Researcher: The target is a DUF3888 domain-containing protein from Clostridium.

Target sequence: MLDENIQDGLHSYYKKFVQYDLFDIKVLKAIRPAGYRTFGFLLKLQVRPFVGAHNTIGIDNITFEISPSGVIMKNFEHLKSFELPPYLR

Starting minibinder: MEEDLERELERFIEEARSMPEDEIQEAARRFARRVARRLAPRRDPERVRRAVRAFQAELIILVGLLAQPDVSDDELEEQKRRVLEAVPEALQ

Computed backbone of the complex, before any changes:
């Protein structure tokens, strides 16, 4: 569920398939806002998508709502872009 | 493999409840790498890759729960179940 939601968010922003390493994801924040019920919380992750042989193309923060009904993307924030080497352009 | 993994996950959760928040994720990564190494022998590498990704994805959610001071035992037990189910399902 989470893996697919991360890929969907990245695809929506980059308009193409990009890769990421689940072991490289950083959990930036995990909170239950006022009024949220038990089993529901917000999870903010930082991902570093890449293409080809680990050519990083960005740093992105994605906020998900996690609940028993599933995973919903609540926000996508593009922080930084990296230029690809000439042979990948 | 299933019973050993459940005991190891329970141990991880118990230990993580007493960890500083910034240590929990690294401990989870080490745990996931140990699981990956245990799954790899005598299995199709593609199925192992899928299982490890599924396991790590659920483990990230568990890390998020463990980082919250008000997490309930019921929340942890449910997420433990989802982590344990991710491996057999992904090996199909």
């Amino acid at each position: 569920m989470l893996d697919e939601n991360i890929q969907d968010g990245l695809h929506s922003y980059y308009k193409k398939f990009v890769q990421y390493d689940l072991f490289d994801i950083k959990v930036l924040k995990a909170i239950r806002p006022a009024g949220y019920r038990t089993f529901g919380f917000l999870l903010k992750l930082q991902v570093r998508p890449f293409v080809g042989a680990h050519n990083t193309i960005g740093i992105d923060n994605i906020t998900f709502e996690i609940s028993p009904s599933g995973v919903i993307m609540k926000n996508f924030e593009h922080l930084k872009s990296f230029e690809l080497p000439p042979y990948l352009r | 493999m299933e019973e050993d993994l459940e005991r190891e996950l329970e141990r991880f959760i118990e230990e993580a409840r007493s960890m500083p928040e910034d240590e929990i994720q690294e401990a989870a990564r080490r745990f996931a790498r140990r699981v990956a190494r245990r799954l790899a022998p005598r299995r199709d590498p593609e199925r192992v890759r899928r299982a490890v990704r599924a396991f790590q994805a659920e483990l990230i959610i568990l890390v998020g729960l463990l980082a919250q001071p008000d997490v309930s035992d019921d929340e942890l037990e449910e997420q433990k179940r989802r982590v344990l189910e991710a491996v057999p399902e992904a090996l199909q």

Modeller: However plausible they sound, all the structures and binding effects here are predictions, not measurements.

Researcher: With leucine in place of the binder's Gly64, does it become less sticky toward the target?

Modeller: Yes, it is predicted to be far less sticky. Gly64, in helix 3, just grazes the target's Ala30, Phe41 and Leu43. With leucine, no reliable bound arrangement emerges, probably because the helix lies too close to leave room. The starting design remains the parent, the best so far and the base for the next mutation.

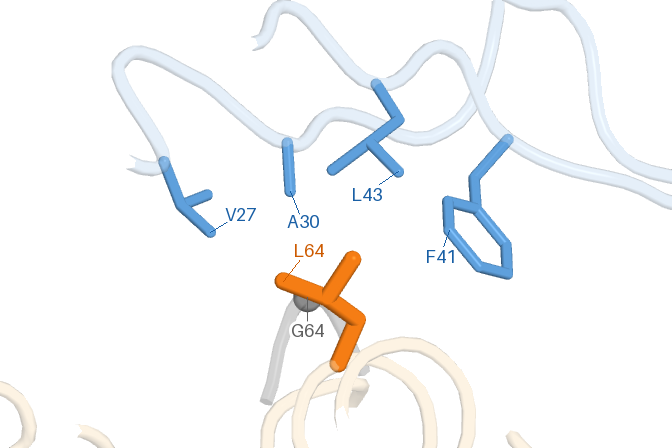
Leucine in place of binder Gly64 near target Val27, Ala30, Phe41 and Leu43, with the old residue gray, the new one orange and the target blue. These views use one predicted model apiece and draw its polar contacts as dashes; only those that persist from model to model count as bonds in the text.

Researcher: Is phenylalanine in place of the binder's Val52 likely to strengthen binding?

Modeller: No, it is expected to weaken it, so valine stays. From helix 3, valine rests against the target's Phe23, while phenylalanine finds no lasting contact. The larger ring may not fit there.

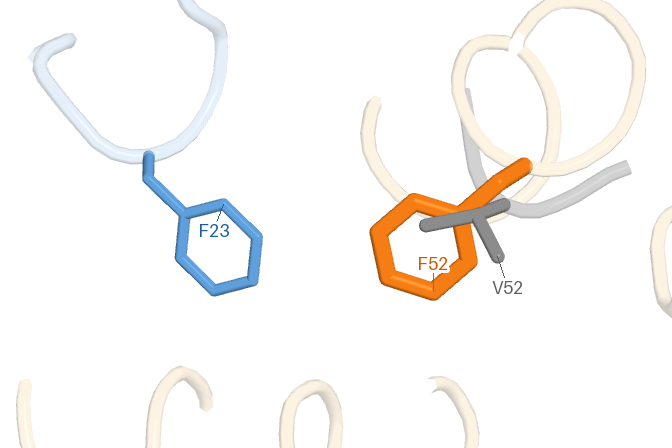
Phenylalanine in place of binder Val52, with target Phe23.

Researcher: Does histidine in place of the binder's Arg53 hurt binding?

Modeller: Yes, in the prediction it does. This helix 3 arginine forms a salt bridge with the target's Asp3 and leans on Leu22. Histidine keeps Leu22 and adds Tyr20, but offers Asp3 only a hydrogen bond, and the binder's Val52 loses the target's Phe23. Shorter and mostly uncharged, it seems a poor substitute, so arginine stays.

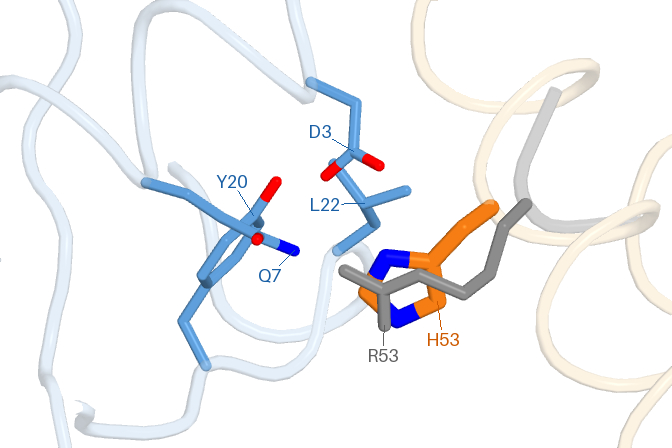
Histidine in place of binder Arg53, with target Asp3, Tyr20 and Leu22.

Researcher: Is binding preserved with tyrosine in place of Arg53?

Modeller: No, predicted binding is reduced, and the parent stands. Tyrosine still touches the target's Leu22 and hydrogen-bonds to the backbone of Tyr20, but that apparently cannot replace arginine's pairing with Asp3.

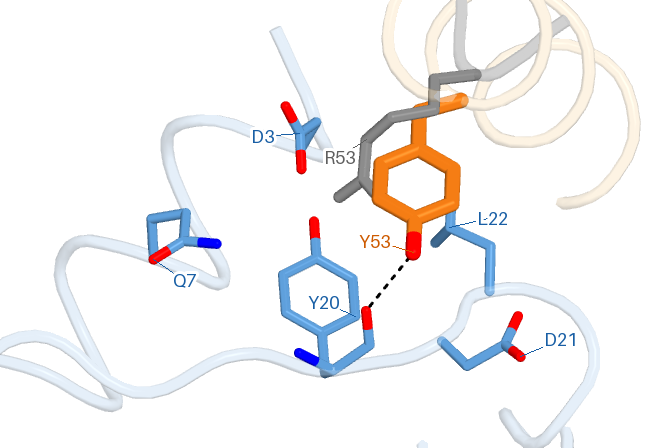
Tyrosine in place of binder Arg53, with target Asp3, Tyr20 and Leu22.

Researcher: Quick check on methionine in place of the binder's Leu65: gain, loss or wash?

Modeller: A predicted wash, so leucine stays. Both hydrophobic side chains reach from helix 3 to the target's Phe41, which seems to accept either shape.

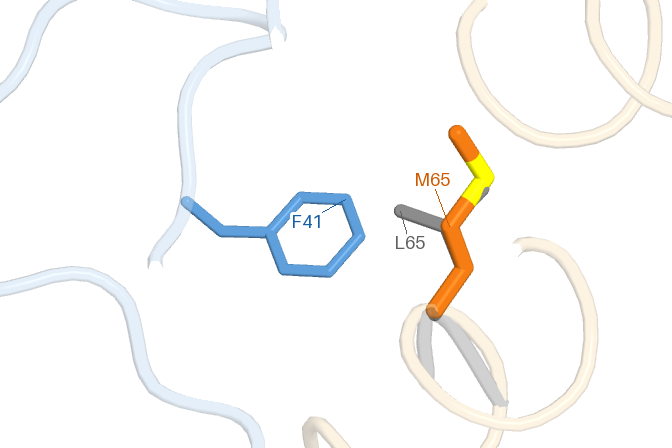
Methionine in place of binder Leu65, with target Phe41.

Researcher: What is the impact of valine in place of the binder's Arg82?

Modeller: Computed binding strength decreases, so it is dropped. Neither residue at this helix 4 position holds a contact with the target, and the binder's Gln68 even gains a hydrogen bond to the backbone of target Arg32. The contacts don't explain the loss.

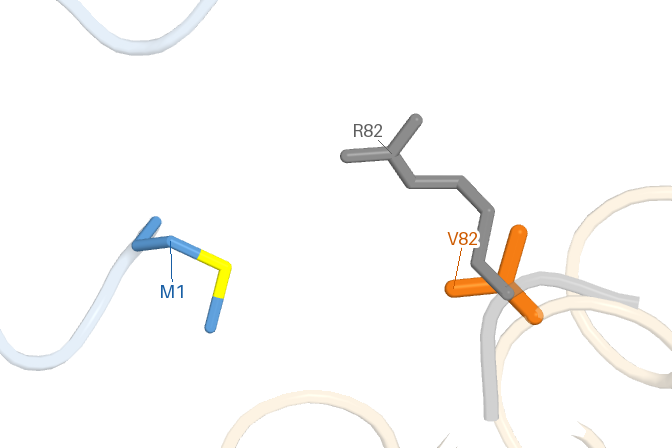
Valine in place of binder Arg82, with target Met1.

Researcher: Does leucine in place of the binder's Ala57 make it less sticky?

Modeller: Yes, much less sticky in the model, so alanine stays. Alanine, in helix 3, only brushes the target's Leu2, Asp3 and Leu22. Leucine presses against them, and the binder's Gln68 gains hydrogen bonds to the target backbone. But the binder's Val52, Ile60 and Ile61 lose the target's Phe23, Leu2 and Phe41, respectively. The bulk probably levers the helix out of place.

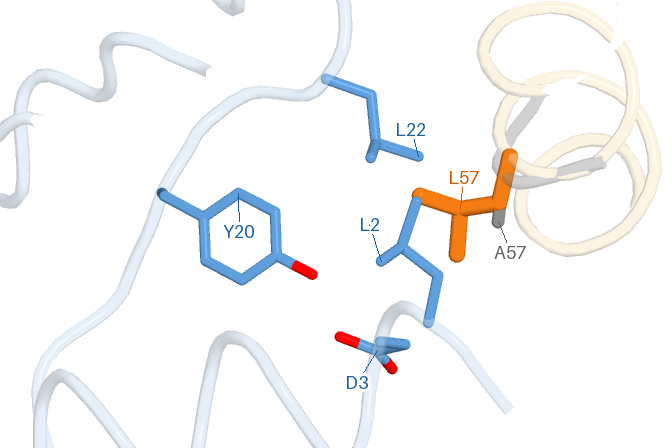
Leucine in place of binder Ala57, with target Leu2, Asp3 and Leu22.

Researcher: Is lysine in place of the binder's Arg53 likely to strengthen binding?

Modeller: No, it is predicted to weaken it, and arginine stays again. Lysine keeps both the salt bridge to the target's Asp3 and the Leu22 contact, though the binder's Gln68 loses the target's Ile31. Charge alone seems insufficient; arginine's reach and broad, flat tip may matter.

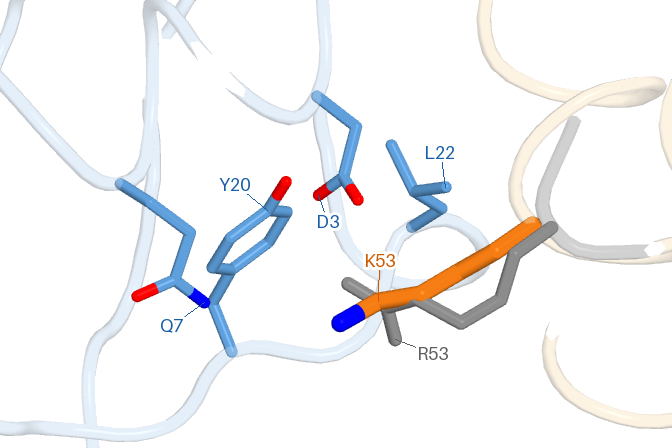
Lysine in place of binder Arg53, with target Asp3, Tyr20 and Leu22.

Researcher: Does alanine in place of the binder's Glu78 hurt binding?

Modeller: No, it is predicted to help, and this becomes the parent. Glutamate in helix 4 lies against the target's Phe39, whereas alanine has no persistent contact. The contacts alone don't explain the gain, but it may help to remove a charge beside a hydrophobic ring, and alanine suits helices.

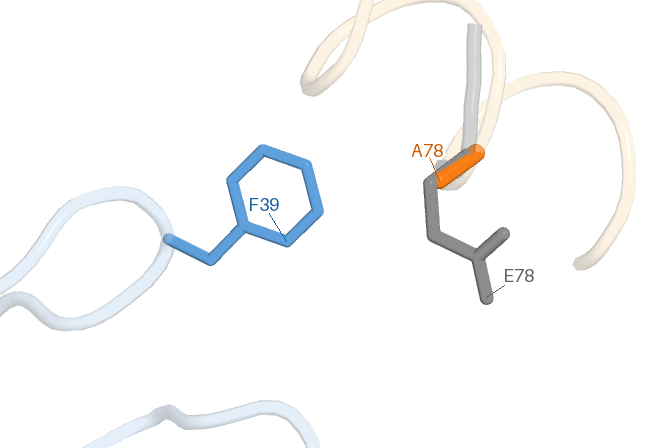
Alanine in place of binder Glu78, with target Phe39.

Researcher: Is binding preserved with lysine in place of the binder's Arg29?

Modeller: Yes, predicted binding is essentially preserved, and the parent is unchanged. From helix 2, arginine hydrogen-bonds to the backbone of the target's Phe23 and Ile25. Lysine keeps only the Phe23 bond, suggesting the other is dispensable.

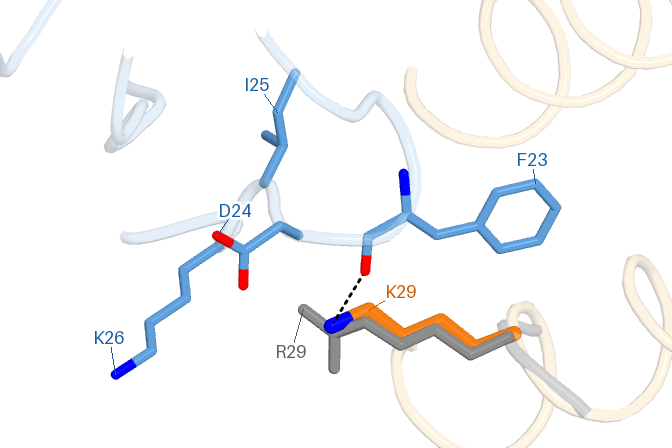
Lysine in place of binder Arg29, with target Phe23 and Ile25.

Researcher: Tyrosine in place of the binder's Gln68: gain, loss or wash?

Modeller: A large predicted loss, so it is discarded. This loop glutamine sits against the target's Ala30, Ile31 and Phe41. Tyrosine keeps those, reaches Arg32 and adds hydrogen bonds to Ile31 and Arg32. However, the binder's Asp70 loses its salt bridge to target Arg32, and its Glu75 no longer nestles against target Phe39. The big ring seems to make its contacts at its neighbours' expense.

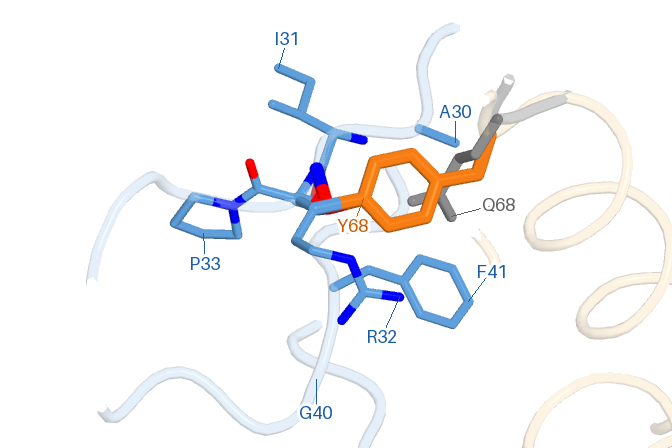
Tyrosine in place of binder Gln68, with target Ala30, Ile31, Arg32 and Phe41.

Researcher: What is the impact of leucine in place of Gln68?

Modeller: Predicted binding strength increases, and leucine joins Ala78 in the new parent. It keeps the target's Ala30, Ile31 and Phe41 and adds Arg32, while the binder's Asp70 now rests against that arginine as well as pairing with its charge. A medium-sized hydrophobic side chain likely suits this largely nonpolar patch without crowding it.

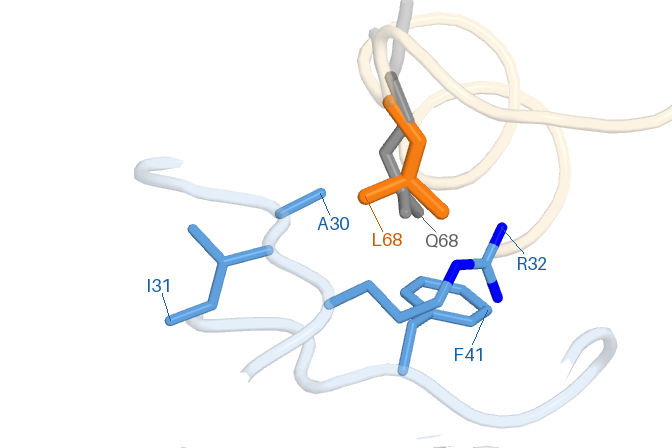
Leucine in place of binder Gln68, with target Ala30, Ile31, Arg32 and Phe41.

Researcher: With leucine in place of the binder's Gln56, does it become less sticky?

Modeller: No, it is modelled as about equally sticky, so glutamine stays. Both reach from helix 3 to the target's Leu22 and Phe23. The binder's Val52 loses Phe23, which may offset any benefit from a greasier side chain.

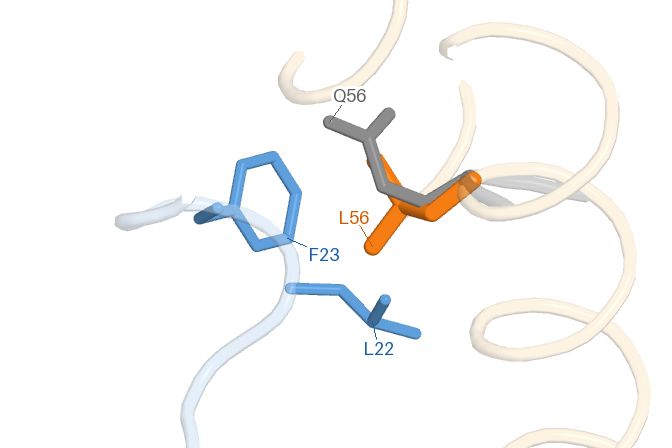
Leucine in place of binder Gln56, with target Leu22 and Phe23.

Researcher: Is threonine in place of the binder's Ser72 likely to strengthen binding?

Modeller: No, it is predicted to be neutral and isn't kept. Either loop residue only skims the target's Thr38, so the added methyl seems to have little to do.

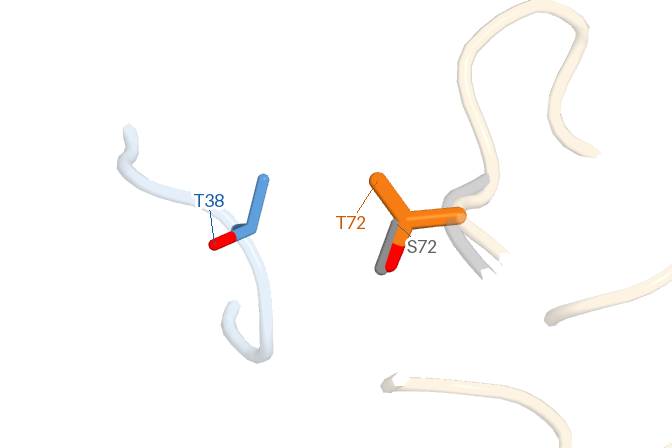
Threonine in place of binder Ser72, with target Thr38.

Researcher: Does aspartate in place of the binder's Glu21 hurt binding?

Modeller: No, computed binding is essentially unchanged, and glutamate stays. This helix 2 position keeps its charge and engages the target in neither form.

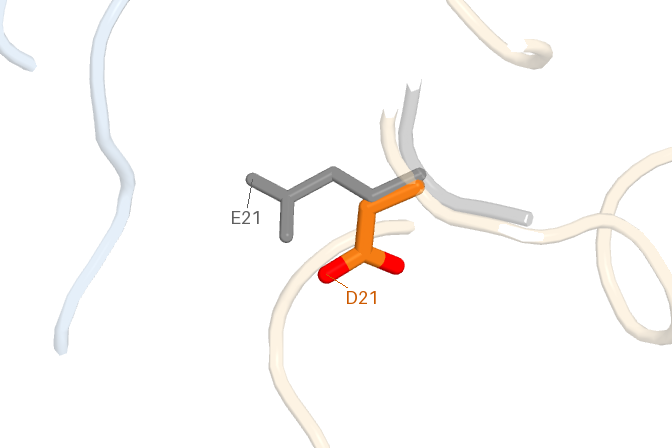
Aspartate in place of binder Glu21, with no target residue close enough to draw.

Researcher: Is binding preserved with arginine in place of the binder's Gln56?

Modeller: Yes, essentially preserved in the prediction, so the parent stands. Arginine still lies along the target's Leu22 and Phe23 and adds a hydrogen bond to Leu22's backbone. Meanwhile the binder's Gln25 loses its bond to target Ile25 and its contact with Lys26. These changes may cancel.

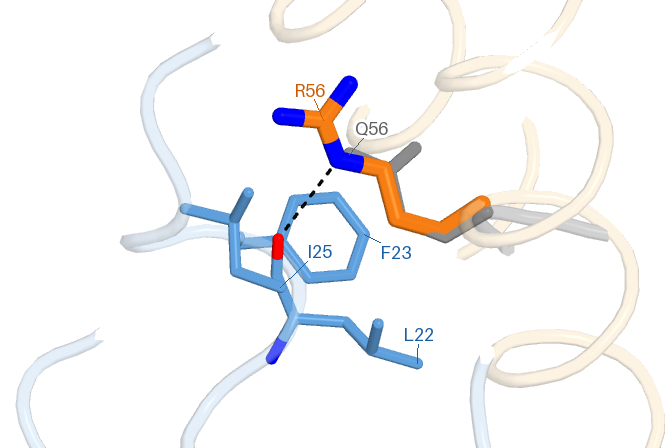
Arginine in place of binder Gln56, with target Leu22, Phe23 and Ile25.

Researcher: Isoleucine in place of the binder's Gln25: gain, loss or wash?

Modeller: A large predicted loss, so glutamine stays. From helix 2, it hydrogen-bonds to the backbone of the target's Ile25 and Val27 and touches Lys26 and Val27. Isoleucine retains only the nonpolar contact with Val27, probably leaving backbone groups at the strand's edge without partners.

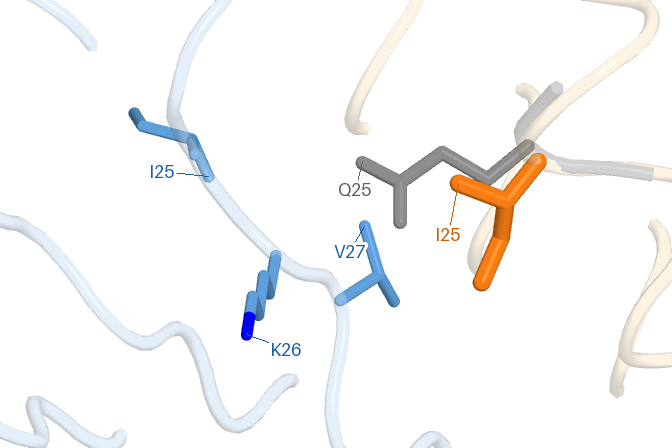
Isoleucine in place of binder Gln25, with target Ile25, Lys26 and Val27.

Researcher: What is the impact of tyrosine in place of the binder's Arg29?

Modeller: Predicted binding strength is about the same, so arginine stays. Tyrosine keeps the hydrogen bond to the backbone of target Ile25 and trades the one to Phe23 for packing against that residue. The binder's Gln56 gains a bond to the backbone of target Leu22. As with lysine, partial backbone bonding seems enough.

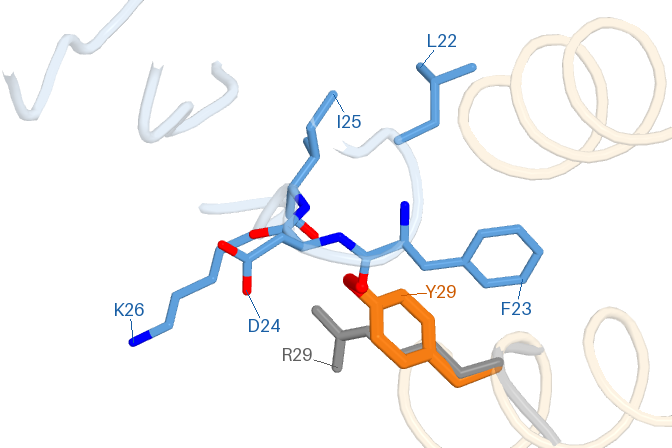
Tyrosine in place of binder Arg29, with target Leu22, Phe23 and Ile25.

Researcher: Which design is best overall?

Modeller: The one with alanine in place of Glu78 and leucine in place of Gln68. It is predicted to bind far better than the start, with a confidently modelled interface.

Final sequence: MEEDLERELERFIEEARSMPEDEIQEAARRFARRVARRLAPRRDPERVRRAVRAFQAELIILVGLLALPDVSDDELEAQKRRVLEAVPEALQ

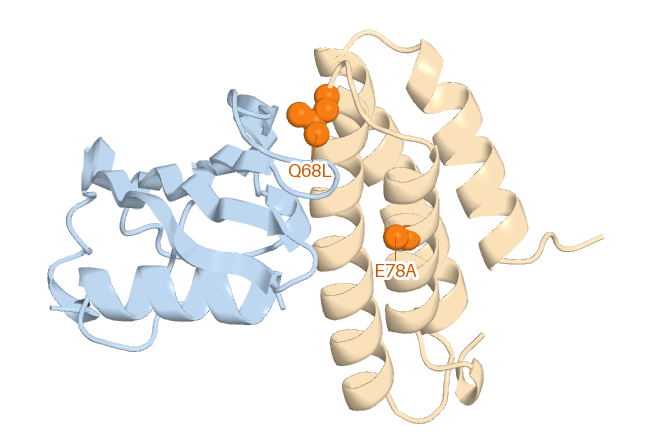
The final complex, with the target pale blue, the binder pale orange and the side chains that differ from the start as orange spheres.

Researcher: What does this target want from a binder?

Modeller: The predictions favor a closely fitting helix 3 over the target's hydrophobic surface. Binder Val52 meets target Phe23, while binder Ile60, Ile61 and Leu65 cover target Leu2, Ile25, Phe41 and Ile66. Binder positions 57 and 64 appear to need very small residues. Around that core, the predictions favor glutamine at 25 for the target's backbone, arginine at 53 for its Asp3, leucine at 68 for its Ala30, Ile31 and Phe41, and alanine over glutamate at 78. Binder Asp70 and Glu75 pair with target Arg32 and look worth keeping, as does binder Arg82, for unclear reasons.

Binder positions 21, 29, 56, 65 and 72 tolerate the mutations tried. The predictions argue against bulk at 52, 57 and 64, tyrosine at 68, and swapping out Gln25 or Arg53. New contacts can come at a net cost when they displace existing ones.